A proline, its side chain closed into a rigid ring, sits beside a leucine in a loop of the target, a nucleotidyltransferase family protein from Actinomycetes. Further along the chain comes a stretch crowded with charged residues. The binder is a nanobody of 118 residues, and numbering is sequential along each chain.

Target sequence: MNLDEQPLFRSLASLDLPADDFIIAGSGPMLAHGIRSTLGDLDVVARGAAWDKALTLGTPSPAPLGYVDHIVLHSGEIEILDGWFDYDADKVIDEFEIFCGIRFAPLGKVLEWKKRLDREKDREDIEAINRYMNDGN

Starting nanobody: QVQLQESGGGLVQPGGSLRLSCAASGFTDGNSIMSWVRQAPGEGREWVSSIFLDNGRTYYADSVKGRFTIARDNVKNTLYLLMDSLKSDDTAVYYCARYPGNDRGYSWGQGTQVTVSS

In silico complex, binder last:
Amino acid sequence: MNLDEQPLFRSLASLDLPADDFIIAGSGPMLAHGIRSTLGDLDVVARGAAWDKALTLGTPSPAPLGYVDHIVLHSGEIEILDGWFDYDADKVIDEFEIFCGIRFAPLGKVLEWKKRLDREKDREDIEAINRYMNDGN
Amino acid sequence: QVQLQESGGGLVQPGGSLRLSCAASGFTDGNSIMSWVRQAPGEGREWVSSIFLDNGRTYYADSVKGRFTIARDNVKNTLYLLMDSLKSDDTAVYYCARYPGNDRGYSWGQGTQVTVSS
């Protein structure tokens, strides 16, 4: 129900990342909007002090597409990336909505990214976002 | 135990073509992502291309778009990199890598040398 009661967000809060230097991407914004009730993981795009903090918590390696590095924490529950695909990381982090003091990517961007990847597991999410936005949200 | 074995490298003239192969075993296809990564002498690793095994979508670094093609043979469980219009800047050791979804890091092959020289 409340975002700050979600286990993943308590785990995120425990990392003590500087709030202005990261954004929740991937499916996280769907949870913030109530489109999903649960998530298996959080994708966190970090820069500057937030990335520096992440380097103290884990070891970076190339993300699957190779555009960026990532640090995977808490058995895969939290993935911190030093960018987002081949996009300008500062633009990604600086175009946001705020929920519970945390930056979240707008749903239009989430839709764009899921469509770009075209994974079968994202099809329900794409339909849910479209329905939510078409219903005046 | 994932095993990746690259082959098909060699010496080729500028403008030439090569096909690299990566024989893969020890995993299921599912949510895996497979990639080609290269490393020129004295340089860091440079990502070349990836393919999502669940939907077949392909991705390329800007430096190779339009010249290289990543492909997969499901029957032989083999990943390919078809390289056309080769340039001297393509000279590197080419590695096959596999990322199994939520697992950390890649499984890596031993690499195959590609040399583009007149």

All structures and effects described here are computed predictions, not measurements. Each round modifies the baseline, the best design so far.

## Round 1: S50F and N55H

Owing to S50F and N55H, the modelled complex weakens. Both put rings in place of small polar side chains in the binder's CDR2. Neither the starting design nor this variant can be placed reliably on the target, so contacts cannot explain the decline. The start remains the baseline.

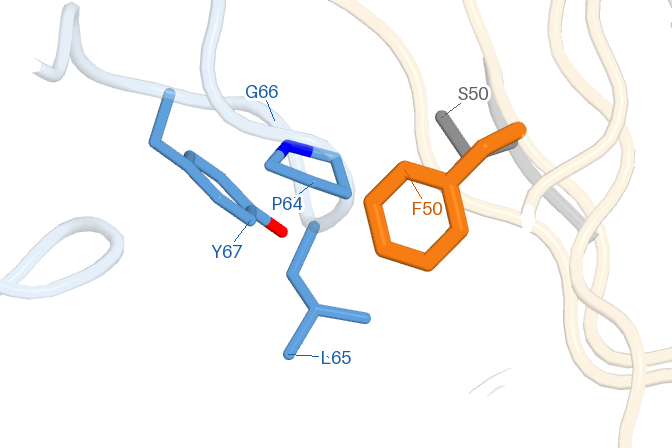
S50F near target Pro64, Leu65, Gly66 and Tyr67, with the old side chain gray, the new one orange and target residues blue. The close-ups each come from a single predicted structure, whose polar contacts are dashed; a bond that most other predictions lack is treated as absent in the text.

## Round 2: Y99W

When Y99W is introduced into the baseline, predicted binding improves. The nanobody now takes a well-defined position, with Trp99 of CDR3 resting against target Pro64. Aromatic faces pair well with proline rings, and the indole probably offers a broader platform than tyrosine. Y99W is carried forward.

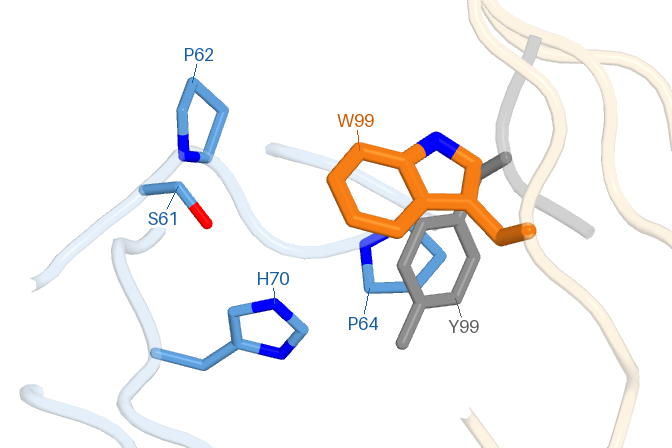
Y99W with target Ser61, Pro62, Pro64 and His70.

## Round 3: N55W

Following N55W, predicted binding is sharply reduced. Asn55 in CDR2 hydrogen-bonds to the backbone of target Asp118, whereas the tryptophan variant has no dependable placement. A bulky ring likely cannot reproduce the close approach of the small amide. Asn55 stays.

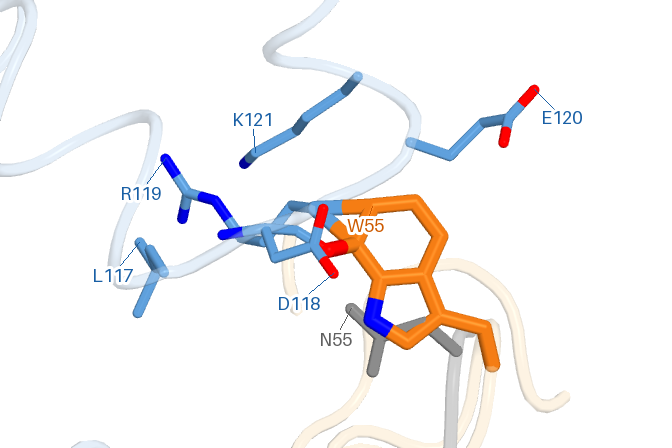
N55W beside the target stretch from Leu117 to Lys121.

## Round 4: G30D and R57K

Think of G30D with R57K as an upgrade to predicted binding. In CDR2, Arg57 forms a salt bridge with target Asp118. Lys57 still lies against that residue but trades the bridge for a hydrogen bond to the backbone of target Arg116. Position 30 in CDR1 makes no lasting contact before or after. Neither substitution is tested alone, so the credit cannot be divided, and both join the baseline.

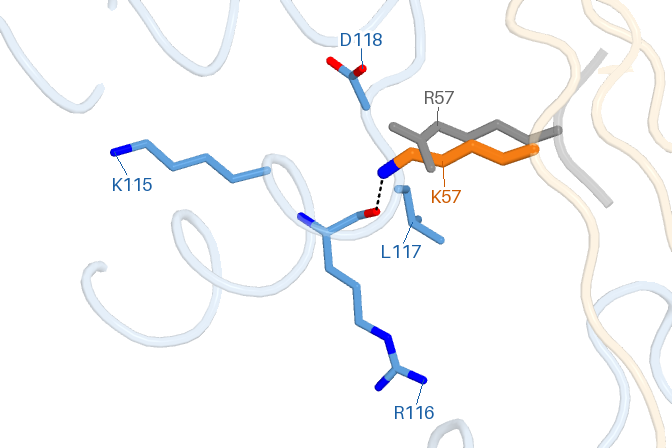
R57K with target Lys115, Arg116, Leu117 and Asp118.

## Round 5: I33Y and S50L

Owing to I33Y and S50L, the modelled complex weakens greatly. In the baseline, Ile33 of CDR1 nestles against target Pro64 and Leu65, while binder Ser50 hydrogen-bonds to the Pro64 backbone. With both enlarged, the nanobody's position becomes uncertain. Crowding or loss of the serine hydroxyl could be responsible. Both substitutions are dropped.

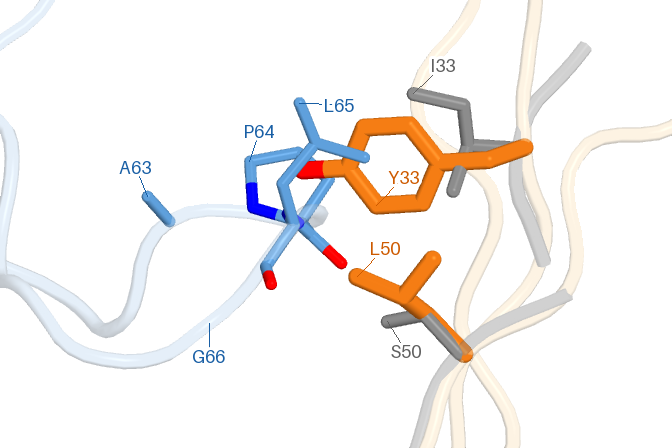
I33Y and S50L laid onto the earlier design's pose, with target Ala63, Pro64, Leu65 and Gly66.

## Round 6: Y106H

When Y106H enters the baseline, predicted binding declines. Tyr106 in CDR3 leans on target Pro64 and His70, but histidine holds no consistent contact, perhaps because its ring is smaller. Binder Arg104 gains a backbone hydrogen bond to target Gly40 and contact with Glu77, apparently too little to compensate. Tyr106 is retained.

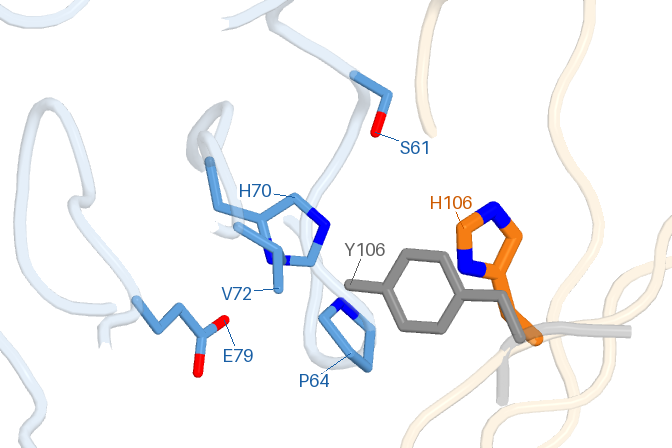
Y106H with target Ser61, Pro64, His70, Val72 and Glu79.

## Round 7: F52Y

Following F52Y, computed binding is reduced. Phe52 in CDR2 sits among target Leu65, Leu117 and Arg119. Tyrosine stays against Leu65 and Arg119 but loses Leu117. Its hydroxyl gains no hydrogen bond to the target, so the cost may lie in placing a polar group in a largely greasy spot. The baseline is unchanged.

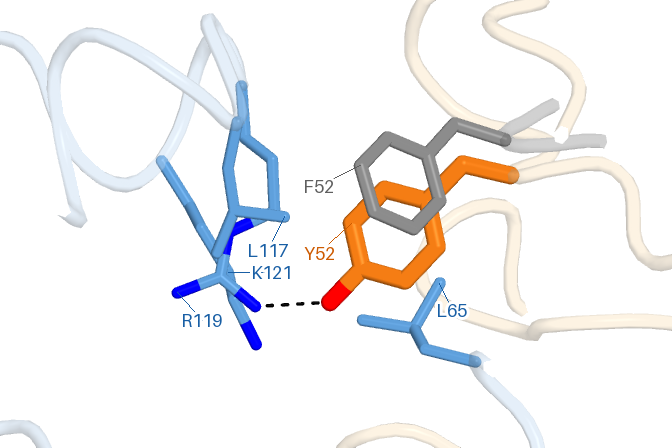
F52Y with target Leu65, Leu117, Arg119 and Lys121.

## Round 8: G101D

Think of G101D as a step up in predicted binding. Gly101 in CDR3 only grazes target Lys121, whereas aspartate forms a salt bridge with it, the likely source of the gain. Elsewhere, binder Trp47 picks up contact with target Pro62, and binder Lys57 loses contact with target Asp118. G101D is kept.

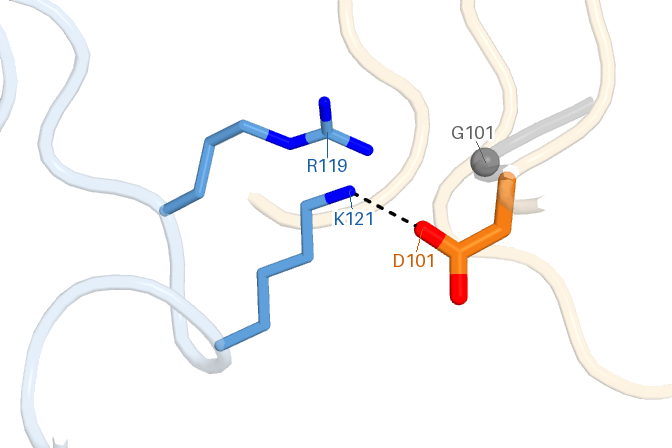
G101D with target Arg119 and Lys121.

## Round 9: D54Y and Y59F

Owing to D54Y and Y59F, both in CDR2, the predicted complex weakens markedly. Binder Asp54 lies along target Arg119 and hydrogen-bonds to the backbone of Glu120; tyrosine preserves only the Arg119 contact. Binder Tyr59 skims target Leu65, Tyr67 and Leu117, while phenylalanine settles onto Leu65. The lost hydrogen bond is a plausible cause, though the pairing leaves that open. Neither is kept.

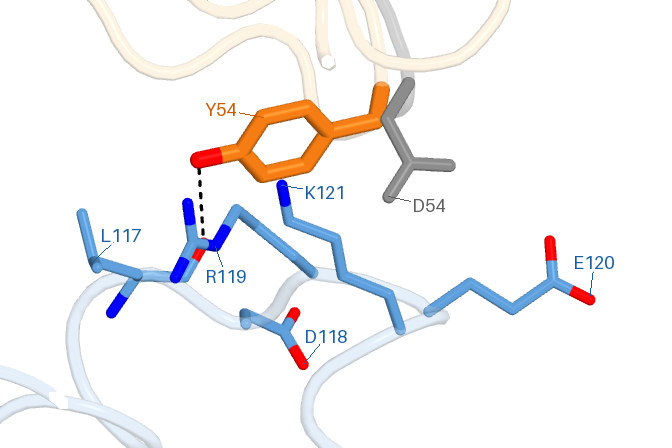
D54Y beside target Leu117 through Lys121.

## Round 10: S50D

When S50D is introduced, modelled binding declines. Binder Asp50 presses on target Pro64 and hydrogen-bonds to the backbone of Leu65, where serine bonds to that of Pro64. Its neighbours suffer: binder Ser35 loses its own bond to the Pro64 backbone, and Trp47 parts from target Pro62 and Tyr67. The larger, charged group seems to disturb a close fit. Ser50 stays.

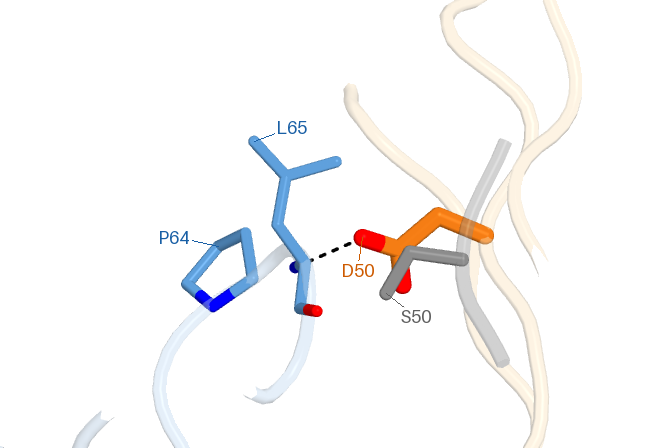
S50D with target Pro64 and Leu65.

## Round 11: D54K

Following D54K, predicted binding falls steeply. Binder Asp54 engages target Arg119 and the Glu120 backbone, but with lysine no reliable arrangement emerges. A lysine side chain cannot accept a hydrogen bond and would bring positive charge near target Arg119 and Lys121, either of which may contribute. The substitution is discarded.

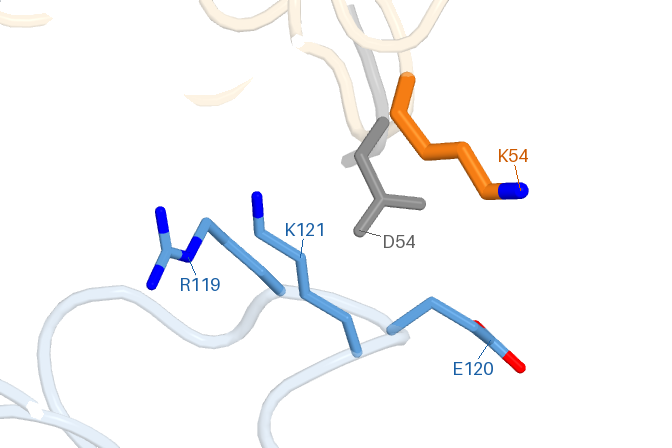
D54K with target Arg119, Glu120 and Lys121.

## Round 12: D54Y and D101Y

Think of D54Y with D101Y as a major downgrade to predicted binding. The binder gives up the carboxylates that hold the target's Glu120 backbone and Lys121 side chain, and its placement becomes unreliable. The effects cannot be separated, though every variant lacking Asp54 fares much worse. Both aspartates remain in the baseline.

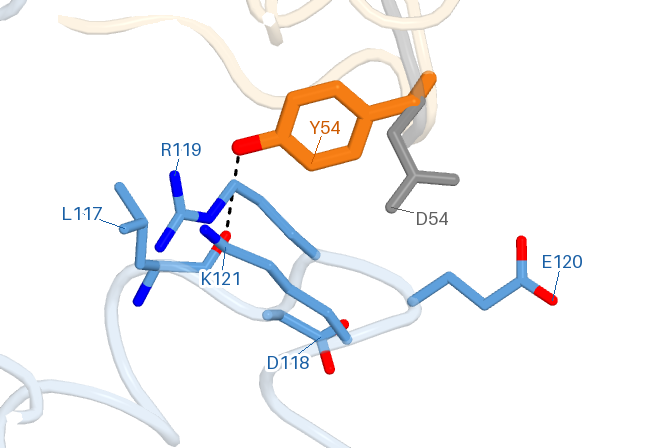
D54Y with target Leu117, Asp118, Arg119, Glu120 and Lys121.

## Round 13: Y106R

Owing to Y106R, the computed complex weakens. In this baseline, binder Tyr106 covers target Pro64 and hydrogen-bonds to the backbone of Pro62 and Ala63. Arginine merely brushes target Pro62 and His70, although binder Asp101 gains packing against target Lys121. Together with Y106H, this suggests that the loop suits tyrosine's combination of ring and hydroxyl. Tyr106 stays.

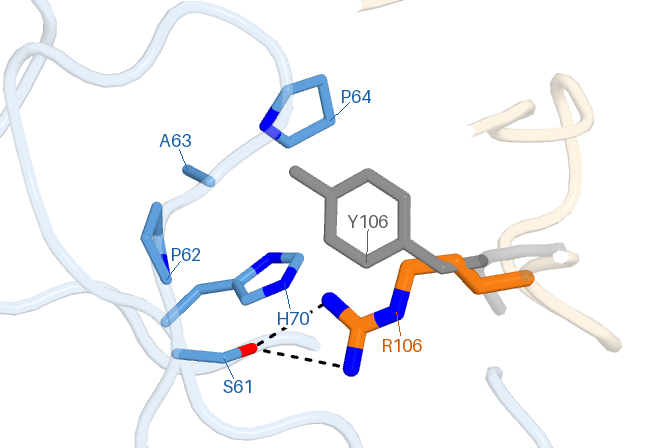
Y106R with target Ser61 through Pro64 and His70.

## Round 14: N31D and F52I

When N31D and F52I are introduced, predicted binding improves greatly. Binder Ile52 keeps phenylalanine's contacts with target Leu65 and Arg119 but not Leu117, and binder Trp47 leaves target Pro62. Position 31 in CDR1 has no persistent partner in either form. These contacts do not explain so large a gain. A compact hydrophobe may fit better, or added negative charge may suit the target's basic residues. Both substitutions are carried forward.

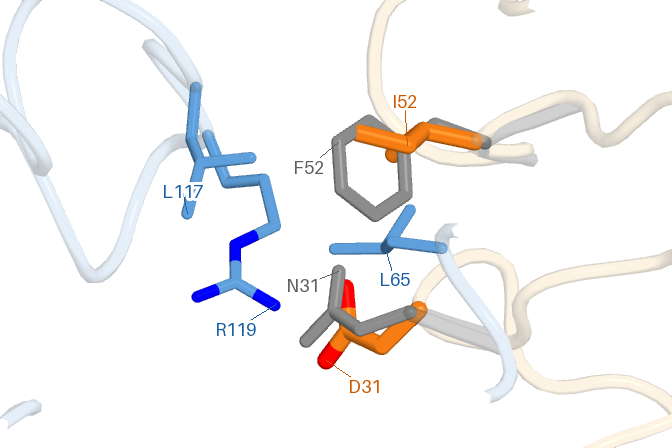
F52I and N31D with target Leu65, Leu117 and Arg119.

## Round 15: P100D

Following P100D, predicted binding is enhanced. Neither proline nor aspartate at this CDR3 position keeps contact with the target, so the effect looks indirect, perhaps through a freer backbone or the added charge. Binder Asp31 gains a salt bridge to target Lys121, and binder Asp101 gains one to target Arg119. Binder Asp103 no longer sits near the like-charged target Asp41, although binder Asp54 now approaches the negative charge of target Glu120. P100D is kept.

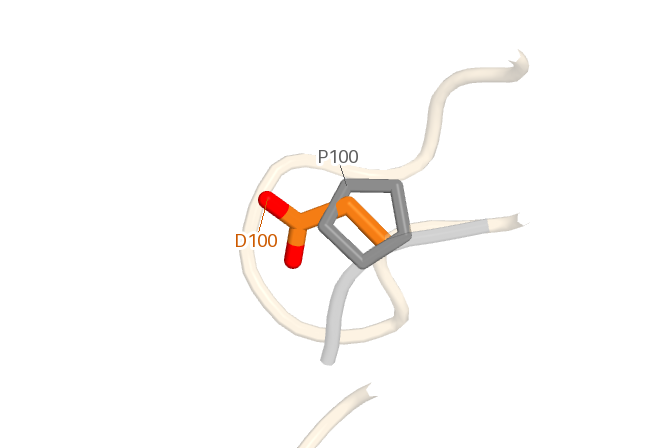
P100D, with no target residue near enough to be drawn.

## The resulting design

The best design carries G30D, N31D, F52I, R57K, Y99W, P100D and G101D. It is predicted to bind far better than the start, with a confidently modelled interface.

Final sequence: QVQLQESGGGLVQPGGSLRLSCAASGFTDDDSIMSWVRQAPGEGREWVSSIILDNGKTYYADSVKGRFTIARDNVKNTLYLLMDSLKSDDTAVYYCARWDDNDRGYSWGQGTQVTVSS

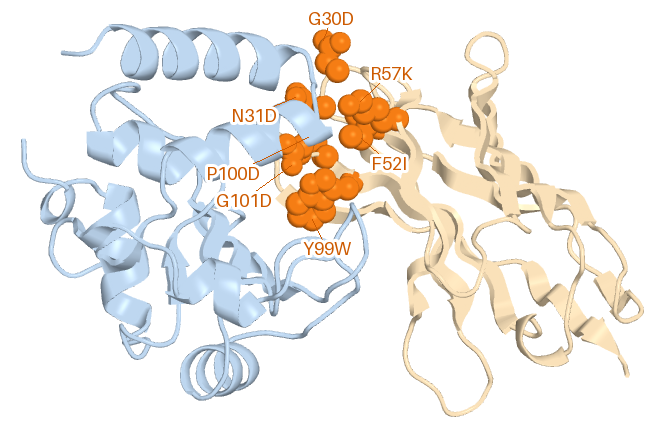
The whole final complex, with the target pale blue, the binder pale orange and side chains that differ from the start as orange spheres.

## What this target wants

Around target Pro64 and Leu65, the predictions favor nonpolar cover combined with backbone hydrogen bonds. Binder Trp99 and Tyr106 set aromatic rings against the proline, while Ile33, Trp47, Ile52 and Tyr59 meet the leucine. The small hydroxyl side chains of binder Ser35 and Ser50 bond to the Pro64 backbone.

Along target Arg116 to Lys121, they favor polar partners. Binder Asp31 and Asp101 pair with target Lys121, Asp101 also reaches target Arg119, and binder Asp54, Asn55 and Lys57 hold the backbone. Aspartate at binder position 100 appears to help indirectly. Charge matching is local: binder Arg104, never itself varied, bridges to the acidic target residues Asp41, Asp43 and Glu79.

In the binder, the predictions disfavor the tested replacements of Asp54 and Tyr106, larger side chains at positions 50 and 55, and tyrosine at 52. Extra bulk at 33 and 101 is also suspect, though each is tested only alongside another substitution.